Client: A positively charged arginine stands out among the methionines and histidines of this site on the copper chaperone PCu(A)C from Plesiomonas.

The target sequence is: MRAGLISLLLLAAGFAQAELQVAEPYVRATVPGAQMSAAFATLFNPEDDERHLVAVSSPVAKQVELHDMVVSPDGVMNMQKVEQITIPAKGTLMLKPGSLHIMLLQLTQPLPAGTEVPLTLTFDNGQQVQIQATAREVKPAGHHHPKS

The starting minibinder is: ERYIEFDVEVFDDEDLMDLLLIAYDFLDQNVPFNKGKKKKRIGDVEFRKSKKKGKGKKRRARMRVEIDEDDDQRFERLTRKFYKELEKYEESR

Computed backbone of the complex, before any changes:
């Protein structure tokens, strides 16, 4: 009797998933003294089922929330916390200014342009995706324009 | 129950995000933590489109920030502090 056949099957068990992808992550750079910022990215879900982003964490912020911009029928725009962000099956969701985004609250350090900000995204199935979002300045347009 | 209100120009969604961050950062730094519920009104930063219709790439919006402060002198100080932050941003964009 041989009992040496079983050990190889255990190696293949860990690779069946984890296909959620993050593209172009960035954080808005902060000026000294700022206590919060926002993070953005494009999320791609290659799976056949919806995927829900349920939490984000970072060592640069004591509190991280998922937010959306909501516009009422009379044109009033508010920002609201949401409990999750849904990425459609086989679909893409963009986190962007004026829409769904990640709020970094109670920053533990300044985030000047060029800083790499680690983010850990946690999904409804327990999967975690770790990324580096570059802090970037988004105000150059106000400096040199409008010249007239 | 008190509000700091401004008419501001909003050029695009990046500008909108900066204005929101300024307002929420101001609230976070200046709103006391009474009973730990300071953010029950996190949606109290509002932008309302100006009735003066936008032109080109405007826009005029009415930004409204609710401050839970009943003391007149403290409210005036907070209002002036927020004006200063807003002016700094407007000068830099």
């Amino acid at each position: 009797m041989r009992a040496g056949l079983i050990s190889l099957l255990l190696l293949a068990a860990g690779f069946a998933q984890a296909e959620l992808q993050v593209a172009e992550p960035y954080v808005r750079a902060t000026v000294p003294g700022a206590q919060m910022s926002a993070a953005f990215a494009t999320l791609f879900n290659p799976e056949d089922d919806e995927r829900h982003l349920v939490a984000v964490s970072s060592p640069v912020a004591k509190q991280v929330e998922l937010h959306d911009m909501v516009v009422s029928p009379d044109g009033v725009m508010n920002m609201q916390k949401v409990e999750q962000i849904t990425i459609p099956a086989k679909g893409t969701l963009m986190l962007k200014p004026g829409s769904l985004h990640i709020m970094l609250l109670q920053l533990t350090q300044p985030l000047p342009a060029g800083t790499e900000v680690p983010l850990t995204l946690t999904f409804d199935n327990g999967q975690q995706v770790q990324i580096q979002a570059t802090a970037r300045e988004v105000k150059p347009a106000g400096h040199h324009h409008p010249k007239s | 129950e008190r509000y700091i209100e401004f008419d501001v120009e909003v050029f695009d969604d990046e500008d909108l995000m900066d204005l929101l961050l300024i307002a929420y950062d101001f609230l976070d730094q200046n709103v006391p933590f009474n009973k730990g519920k300071k953010k029950k009104r996190i949606g109290d930063v509002e932008f309302r489109k100006s009735k003066k219709k936008g032109k080109g790439k405007k826009r005029r919006a009415r930004m409204r920030v609710e401050i839970d402060e009943d003391d007149d002198q403290r409210f005036e100080r907070l209002t002036r502090k927020f004006y200063k932050e807003l002016e700094k941003y407007e000068e830099s964009r």

How does it dock?

Consultant: Its first helix lies across the target's strands and loops, passing that arginine, Arg28, while its second strand runs beside target Met77. All structures and binding changes here are computed by modelling, not measured. Mutated residues are always the binder's, and the partners they touch are the target's.

Client: What does Asp18→Tyr/Tyr24→Ile do?

Consultant: Asp18 forms a salt bridge with Arg28, and Tyr24 rests on Met36 and Met79. The pair gives a large predicted loss. Tyr18 lies against Arg28 and Val138 but offers no negative charge, while Ile24 keeps only Met36. The broken salt bridge probably contributes.

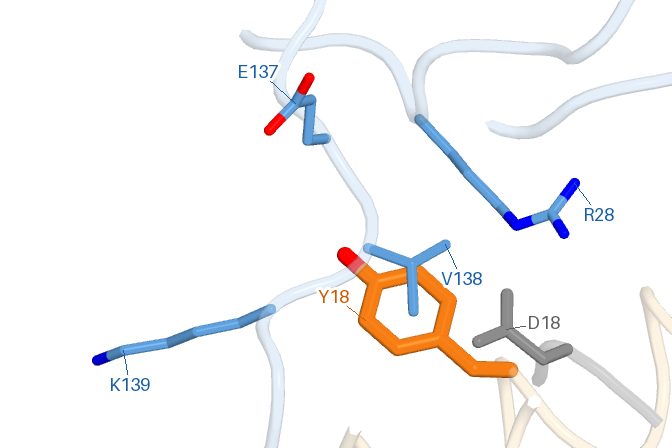
Asp18→Tyr near Arg28 and Val138, with the old side chain gray, the new one orange and target residues blue. Only one of the repeated predictions is pictured each time, with dashes for its possible hydrogen bonds; the text follows the consensus of the predictions, so the two can differ.

Client: And Val45→Ile/Arg93→Gln?

Consultant: Val45, in the second strand, grazes Met77, Asn78 and Met79; terminal Arg93 brushes Gly142 and His143. This design is predicted to bind worse. Ile45 slips off Met79 and Gln93 has no lasting partner, but such faint contacts explain little.

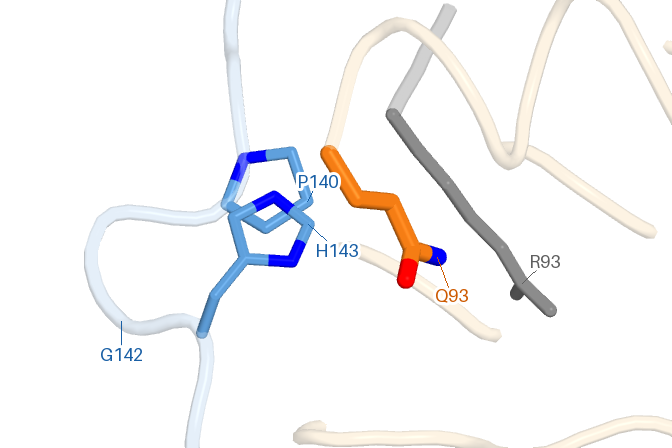
Arg93→Gln beside target Pro140, Gly142 and His143.

Client: How about Gln29→Leu/Arg48→Pro?

Consultant: Gln29 hydrogen-bonds to the Gly33 backbone, and Arg48 skims Gly75 and Val76. It is expected to be a much weaker binder. Leu29 meets Gln35, but the binder shifts, losing its Ile42 contact with His67 and its Phe47 backbone bond to Met77. Proline likely distorts the strand.

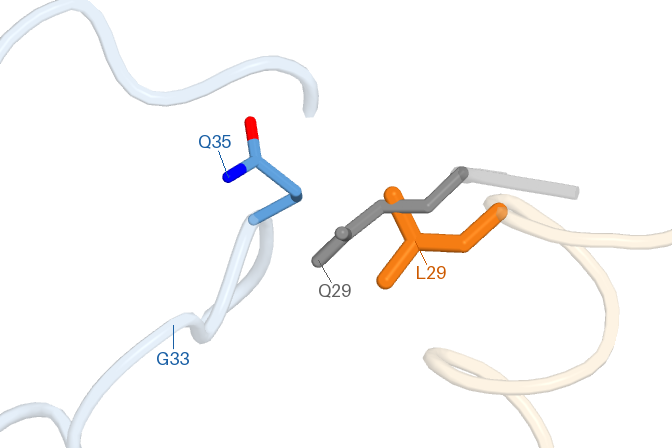
Gln29→Leu with target Gly33 and Gln35.

Client: What happens with Leu16→Ala/Leu20→Ala?

Consultant: These helix leucines cover Met77 and Met69, respectively. Trimming both brings a predicted loss. Ala16 reaches nothing consistently and Ala20 just grazes Met79, so the methionines presumably lose useful nonpolar cover.

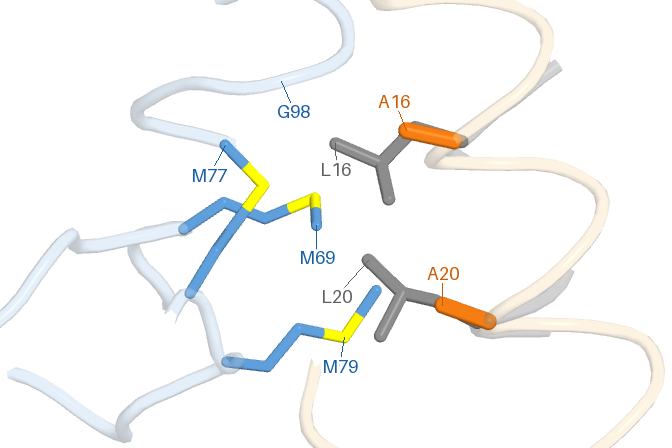
Leu16→Ala/Leu20→Ala facing target Met69, Met77 and Met79.

Client: And Leu20→Thr/Asp25→Asn?

Consultant: Leu20 sits on Met69, while Asp25 touches Ala34 and hydrogen-bonds to the Gln35 backbone. The result is a predicted gain, making this the current lead. Thr20 moves to Met79, and Asn25 adds packing and a backbone hydrogen bond at Met36. An amide both donates and accepts hydrogen bonds, which may suit this exposed backbone, though either mutation could be responsible.

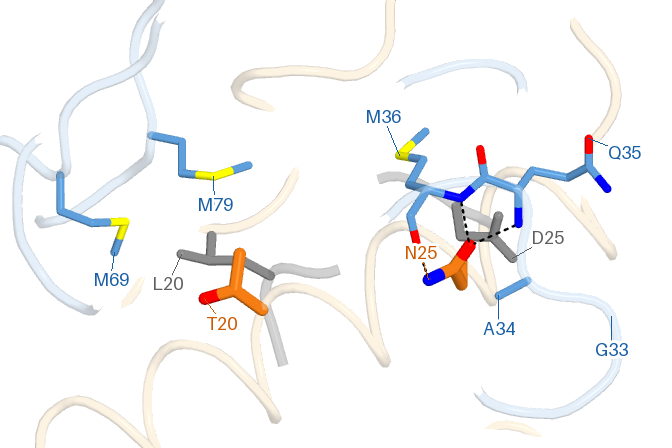
Leu20→Thr/Asp25→Asn among target Ala34, Gln35, Met36, Met69 and Met79.

Client: What about Leu21→Phe/Arg48→His?

Consultant: Leu21 nestles mid-helix against Arg28, Ser37 and Met103; Arg48 leans on Val76. The design is predicted to bind worse. Both replacements keep those partners, and Phe21 adds Ala38, but binder Asn25 and Asp28 lose interactions with Met36. The ring may nudge the helix away.

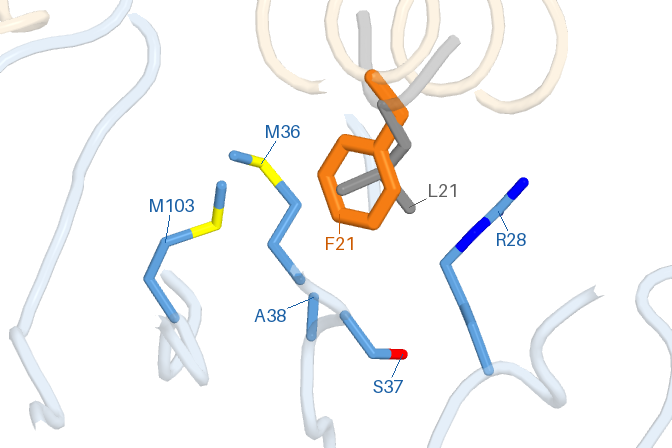
Leu21→Phe against target Arg28, Ser37, Ala38 and Met103.

Client: How does Tyr24→Leu/Gln29→Ala fare?

Consultant: Tyr24 spans Met36 and Met79, and Gln29 bonds to the Gly33 backbone. This is expected to be a stronger binder and becomes the current lead. Leu24 retains Met36, Ala29 has no regular partner, and binder Asp12 gains a hydrogen bond to the Ala141 backbone. Both new residues favor helices, which may let this one seat better.

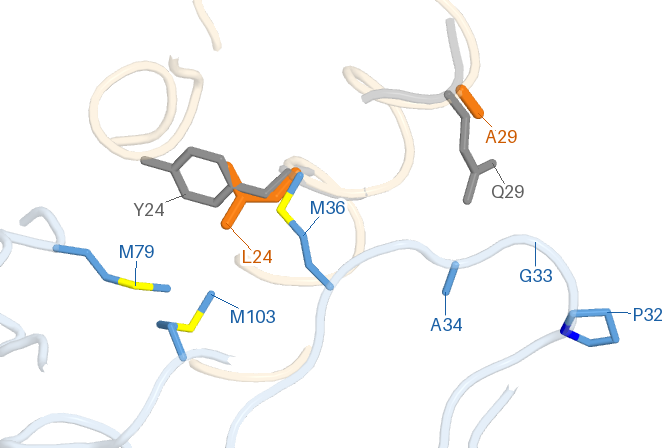
Tyr24→Leu/Gln29→Ala near target Gly33, Met36 and Met79.

Client: And Glu14→Leu/Asn25→Asp?

Consultant: Glu14 holds Arg28 through a salt bridge and a backbone hydrogen bond, and touches Pro97 and Val138. Asn25 bonds to the Gln35 and Met36 backbone. The predicted loss is large. Leu14 keeps only the nonpolar partners, and Asp25 only Gln35, probably loosening both ends of the helix.

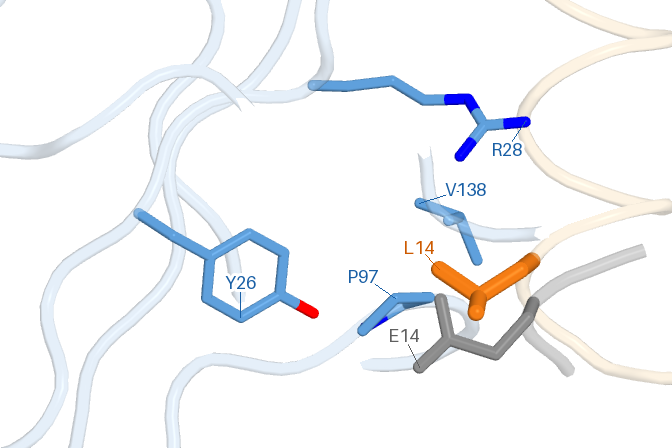
Glu14→Leu beside target Arg28, Pro97 and Val138.

Client: What comes of Met17→Leu/Asn25→Ile?

Consultant: Met17 reaches among Arg28, Ala38, Phe40, Pro97 and His101, while Asn25 holds the Gln35 and Met36 backbone. This one is predicted to bind far worse. Leu17 misses Ala38 and His101, and Ile25 touches Ala34 and Met36 without hydrogen-bonding. Methionine's flexible reach and asparagine's amide may both matter.

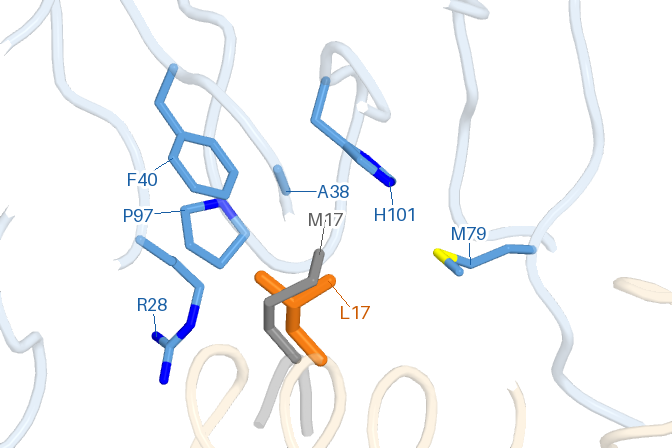
Met17→Leu among target Arg28, Ala38, Phe40, Pro97 and His101.

Client: And Leu21→Glu/Ser92→Thr?

Consultant: Leu21 now touches Arg28 and Ser37; Ser92, in the second helix, brushes His145. A much weaker binder is expected. Glu21 forms a salt bridge with Arg28 but leaves Ser37, binder Glu14 loses its backbone bond to Arg28, and Thr92 makes no consistent contact. Another acid may disturb the existing arrangement around the arginine.

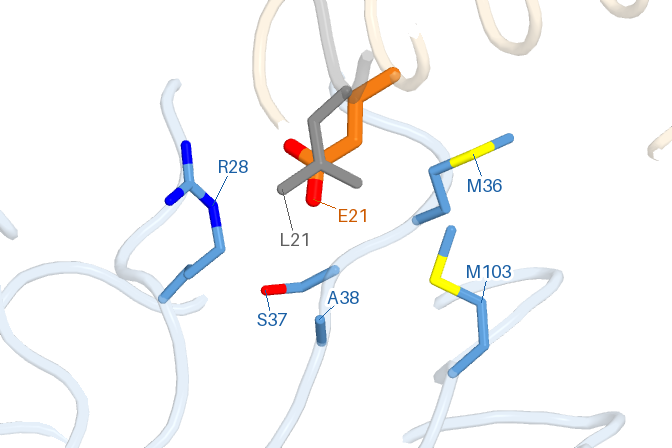
Leu21→Glu near target Arg28, Ser37 and Met103.

Client: What about Glu14→Tyr/Met17→Val?

Consultant: Both original residues engage Arg28 and Pro97, with Met17 also reaching Ala38, Phe40 and His101. Replacing them produces a large predicted loss. Tyr14 lies on Pro97 and Pro140, and short Val17 keeps just Phe40 and Pro97. Neither holds Arg28, which is the likely problem.

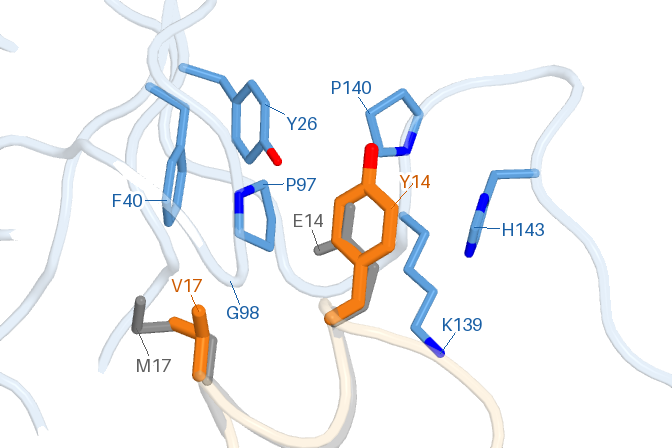
Glu14→Tyr/Met17→Val with target Phe40, Pro97 and Pro140.

Client: How about Leu24→Ile/Phe47→Pro?

Consultant: Leu24 contacts Met36, and Phe47 pairs backbone to backbone with Met77. The design is predicted to bind far worse, with no reliable docking arrangement from which to read contacts. Proline lacks a backbone NH and could break the strand pairing; isoleucine also suits helices less than leucine does.

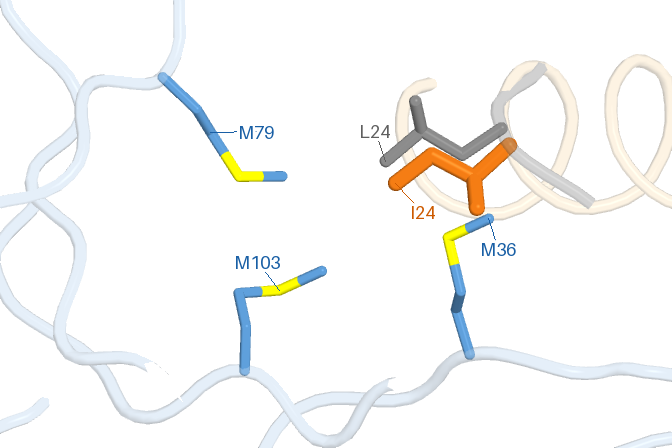
Leu24→Ile laid onto the earlier design's pose, near target Met36, Met79 and Met103.

Client: And Glu14→Asp/Ile42→Phe?

Consultant: Glu14 is salt-bridged to Arg28, while Ile42, in a loop, touches His67 and Met79. Together they yield a predicted gain, and this becomes the current lead. Asp14 keeps the salt bridge and backbone bond and now also nestles against Arg28. Phe42 extends the loop's contacts to Leu105. A closer acid, a broader nonpolar face or both may help.

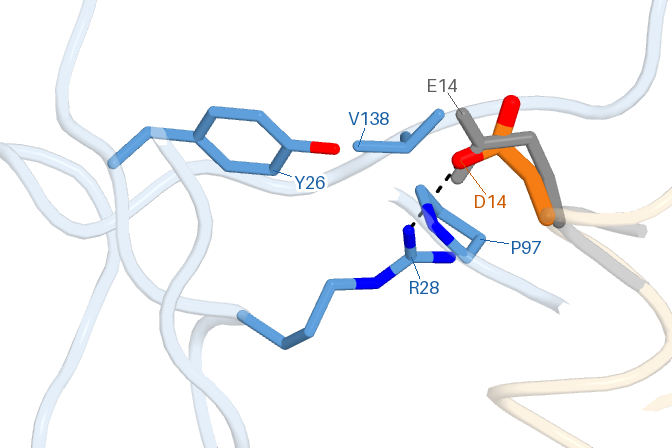
Glu14→Asp beside target Tyr26, Arg28, Pro97 and Val138.

Client: What does Leu21→Tyr/Asn25→Met do?

Consultant: Leu21 fits against Arg28, Ser37 and Met103, and Asn25 bonds to the Gln35 and Met36 backbone. The predicted loss is substantial. Tyr21 trades Ser37 for Ala38, Met25 keeps only Ala34, and binder Asp14 loses its backbone bond to Arg28. Extra bulk and missing hydrogen bonds plausibly unseat the helix.

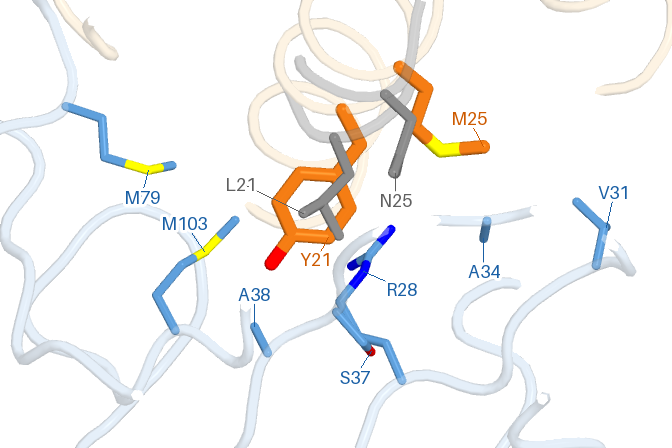
Leu21→Tyr/Asn25→Met among target Arg28, Ala34, Ser37, Ala38 and Met103.

Client: And Asp18→Glu/Leu21→Asn?

Consultant: Asp18 pairs with Arg28's charge, and Leu21 lies on Arg28, Ser37 and Met103. This is expected to be a far weaker binder, and its placement is too uncertain to assign contacts. Glu18 preserves the charge, so polar Asn21 is the likelier cause, though the longer acid could also fit poorly.

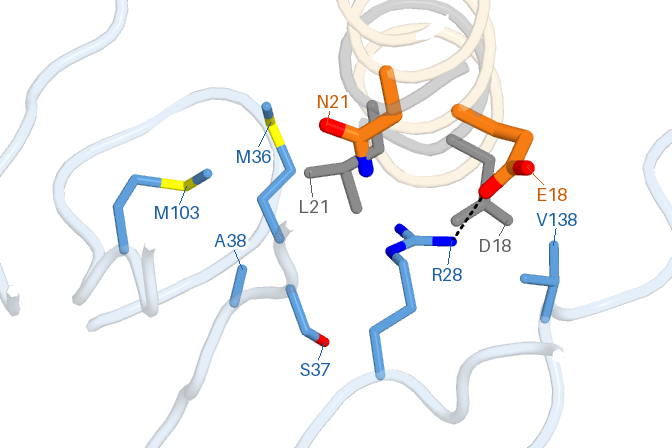
Asp18→Glu/Leu21→Asn near target Arg28, Ser37 and Met103.

Client: What happens with Asp15→Glu/Asp44→Trp?

Consultant: Asp15 rests on Pro140, and Asp44, in a loop, has no regular partner. The design is predicted to bind worse. Glu15 only grazes Pro140, Trp44 finds nothing to hold, and binder Phe11 and Ser92 release Pro140 and Lys139. The grip on that target loop seems to slacken.

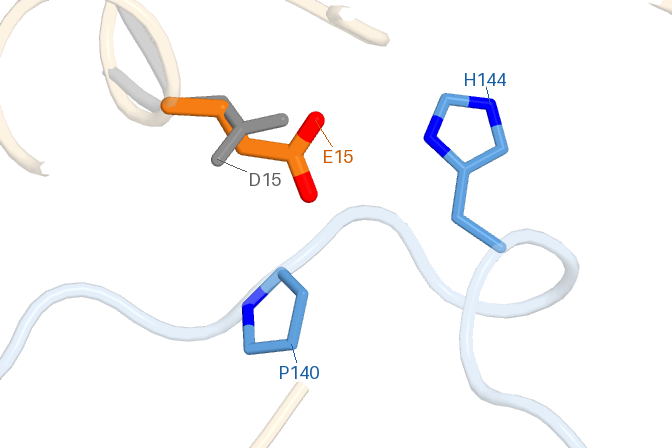
Asp15→Glu with target Pro140 and His144.

Client: How about Leu21→Ala/Phe42→Leu?

Consultant: Leu21 contacts Arg28, Ser37 and Met103, while Phe42 covers His67, Met79 and Leu105. Shrinking both causes a large predicted loss. Ala21 no longer holds any partner, and Leu42 falls short of Leu105, probably leaving both patches underfilled.

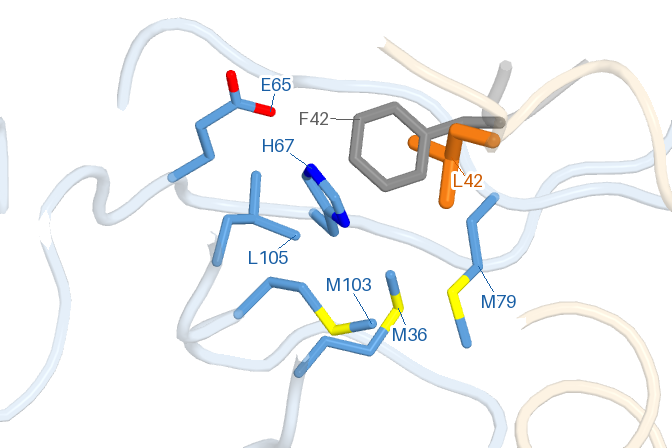
Phe42→Leu facing target His67, Met79 and Leu105.

Client: And Asp13→Asn/Lys58→Arg?

Consultant: Asp13 sits on Pro97 and Gly98; Lys58 is in a loop with no lasting target contact. Predicted binding is essentially unchanged, so the current lead stays. Asn13 keeps both partners and Arg58 gains none, suggesting that position 13 does not need its charge.

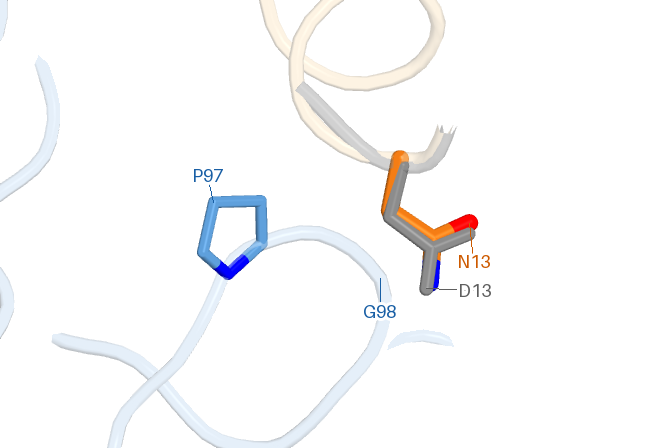
Asp13→Asn beside target Pro97 and Gly98.

Client: Which design is best overall?

Consultant: The one carrying Glu14→Asp/Leu20→Thr/Tyr24→Leu/Asp25→Asn/Gln29→Ala/Ile42→Phe. It is predicted to bind far better than the start, with a confidently modelled interface.

Its sequence is: ERYIEFDVEVFDDDDLMDLTLIALNFLDANVPFNKGKKKKRFGDVEFRKSKKKGKGKKRRARMRVEIDEDDDQRFERLTRKFYKELEKYEESR

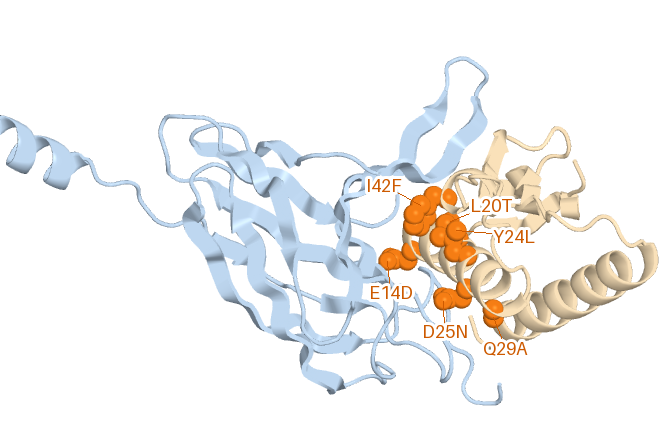
The whole final complex, with the target pale blue, the binder pale orange and side chains that differ from the start as orange spheres.

Client: So what does this target want from a binder?

Consultant: Mutations come in pairs, so individual roles are inferred. The predictions favor acids at binder positions 14 and 18 to hold target Arg28, flexible Met17 reaching Phe40 and His101, and a medium-sized nonpolar Leu21 against Ser37 and Met103. Binder Leu16 and Leu24 cover target methionines, Asn25 hydrogen-bonds to the Gln35 and Met36 backbone, and Phe42 spreads across His67, Met79 and Leu105. Binder Phe47 pairs its backbone with Met77.

They disfavor proline in that binder strand, uncharged replacements at 14 or 18, branched side chains at 17, losing the amide at 25, and aromatic, polar or tiny residues at 21.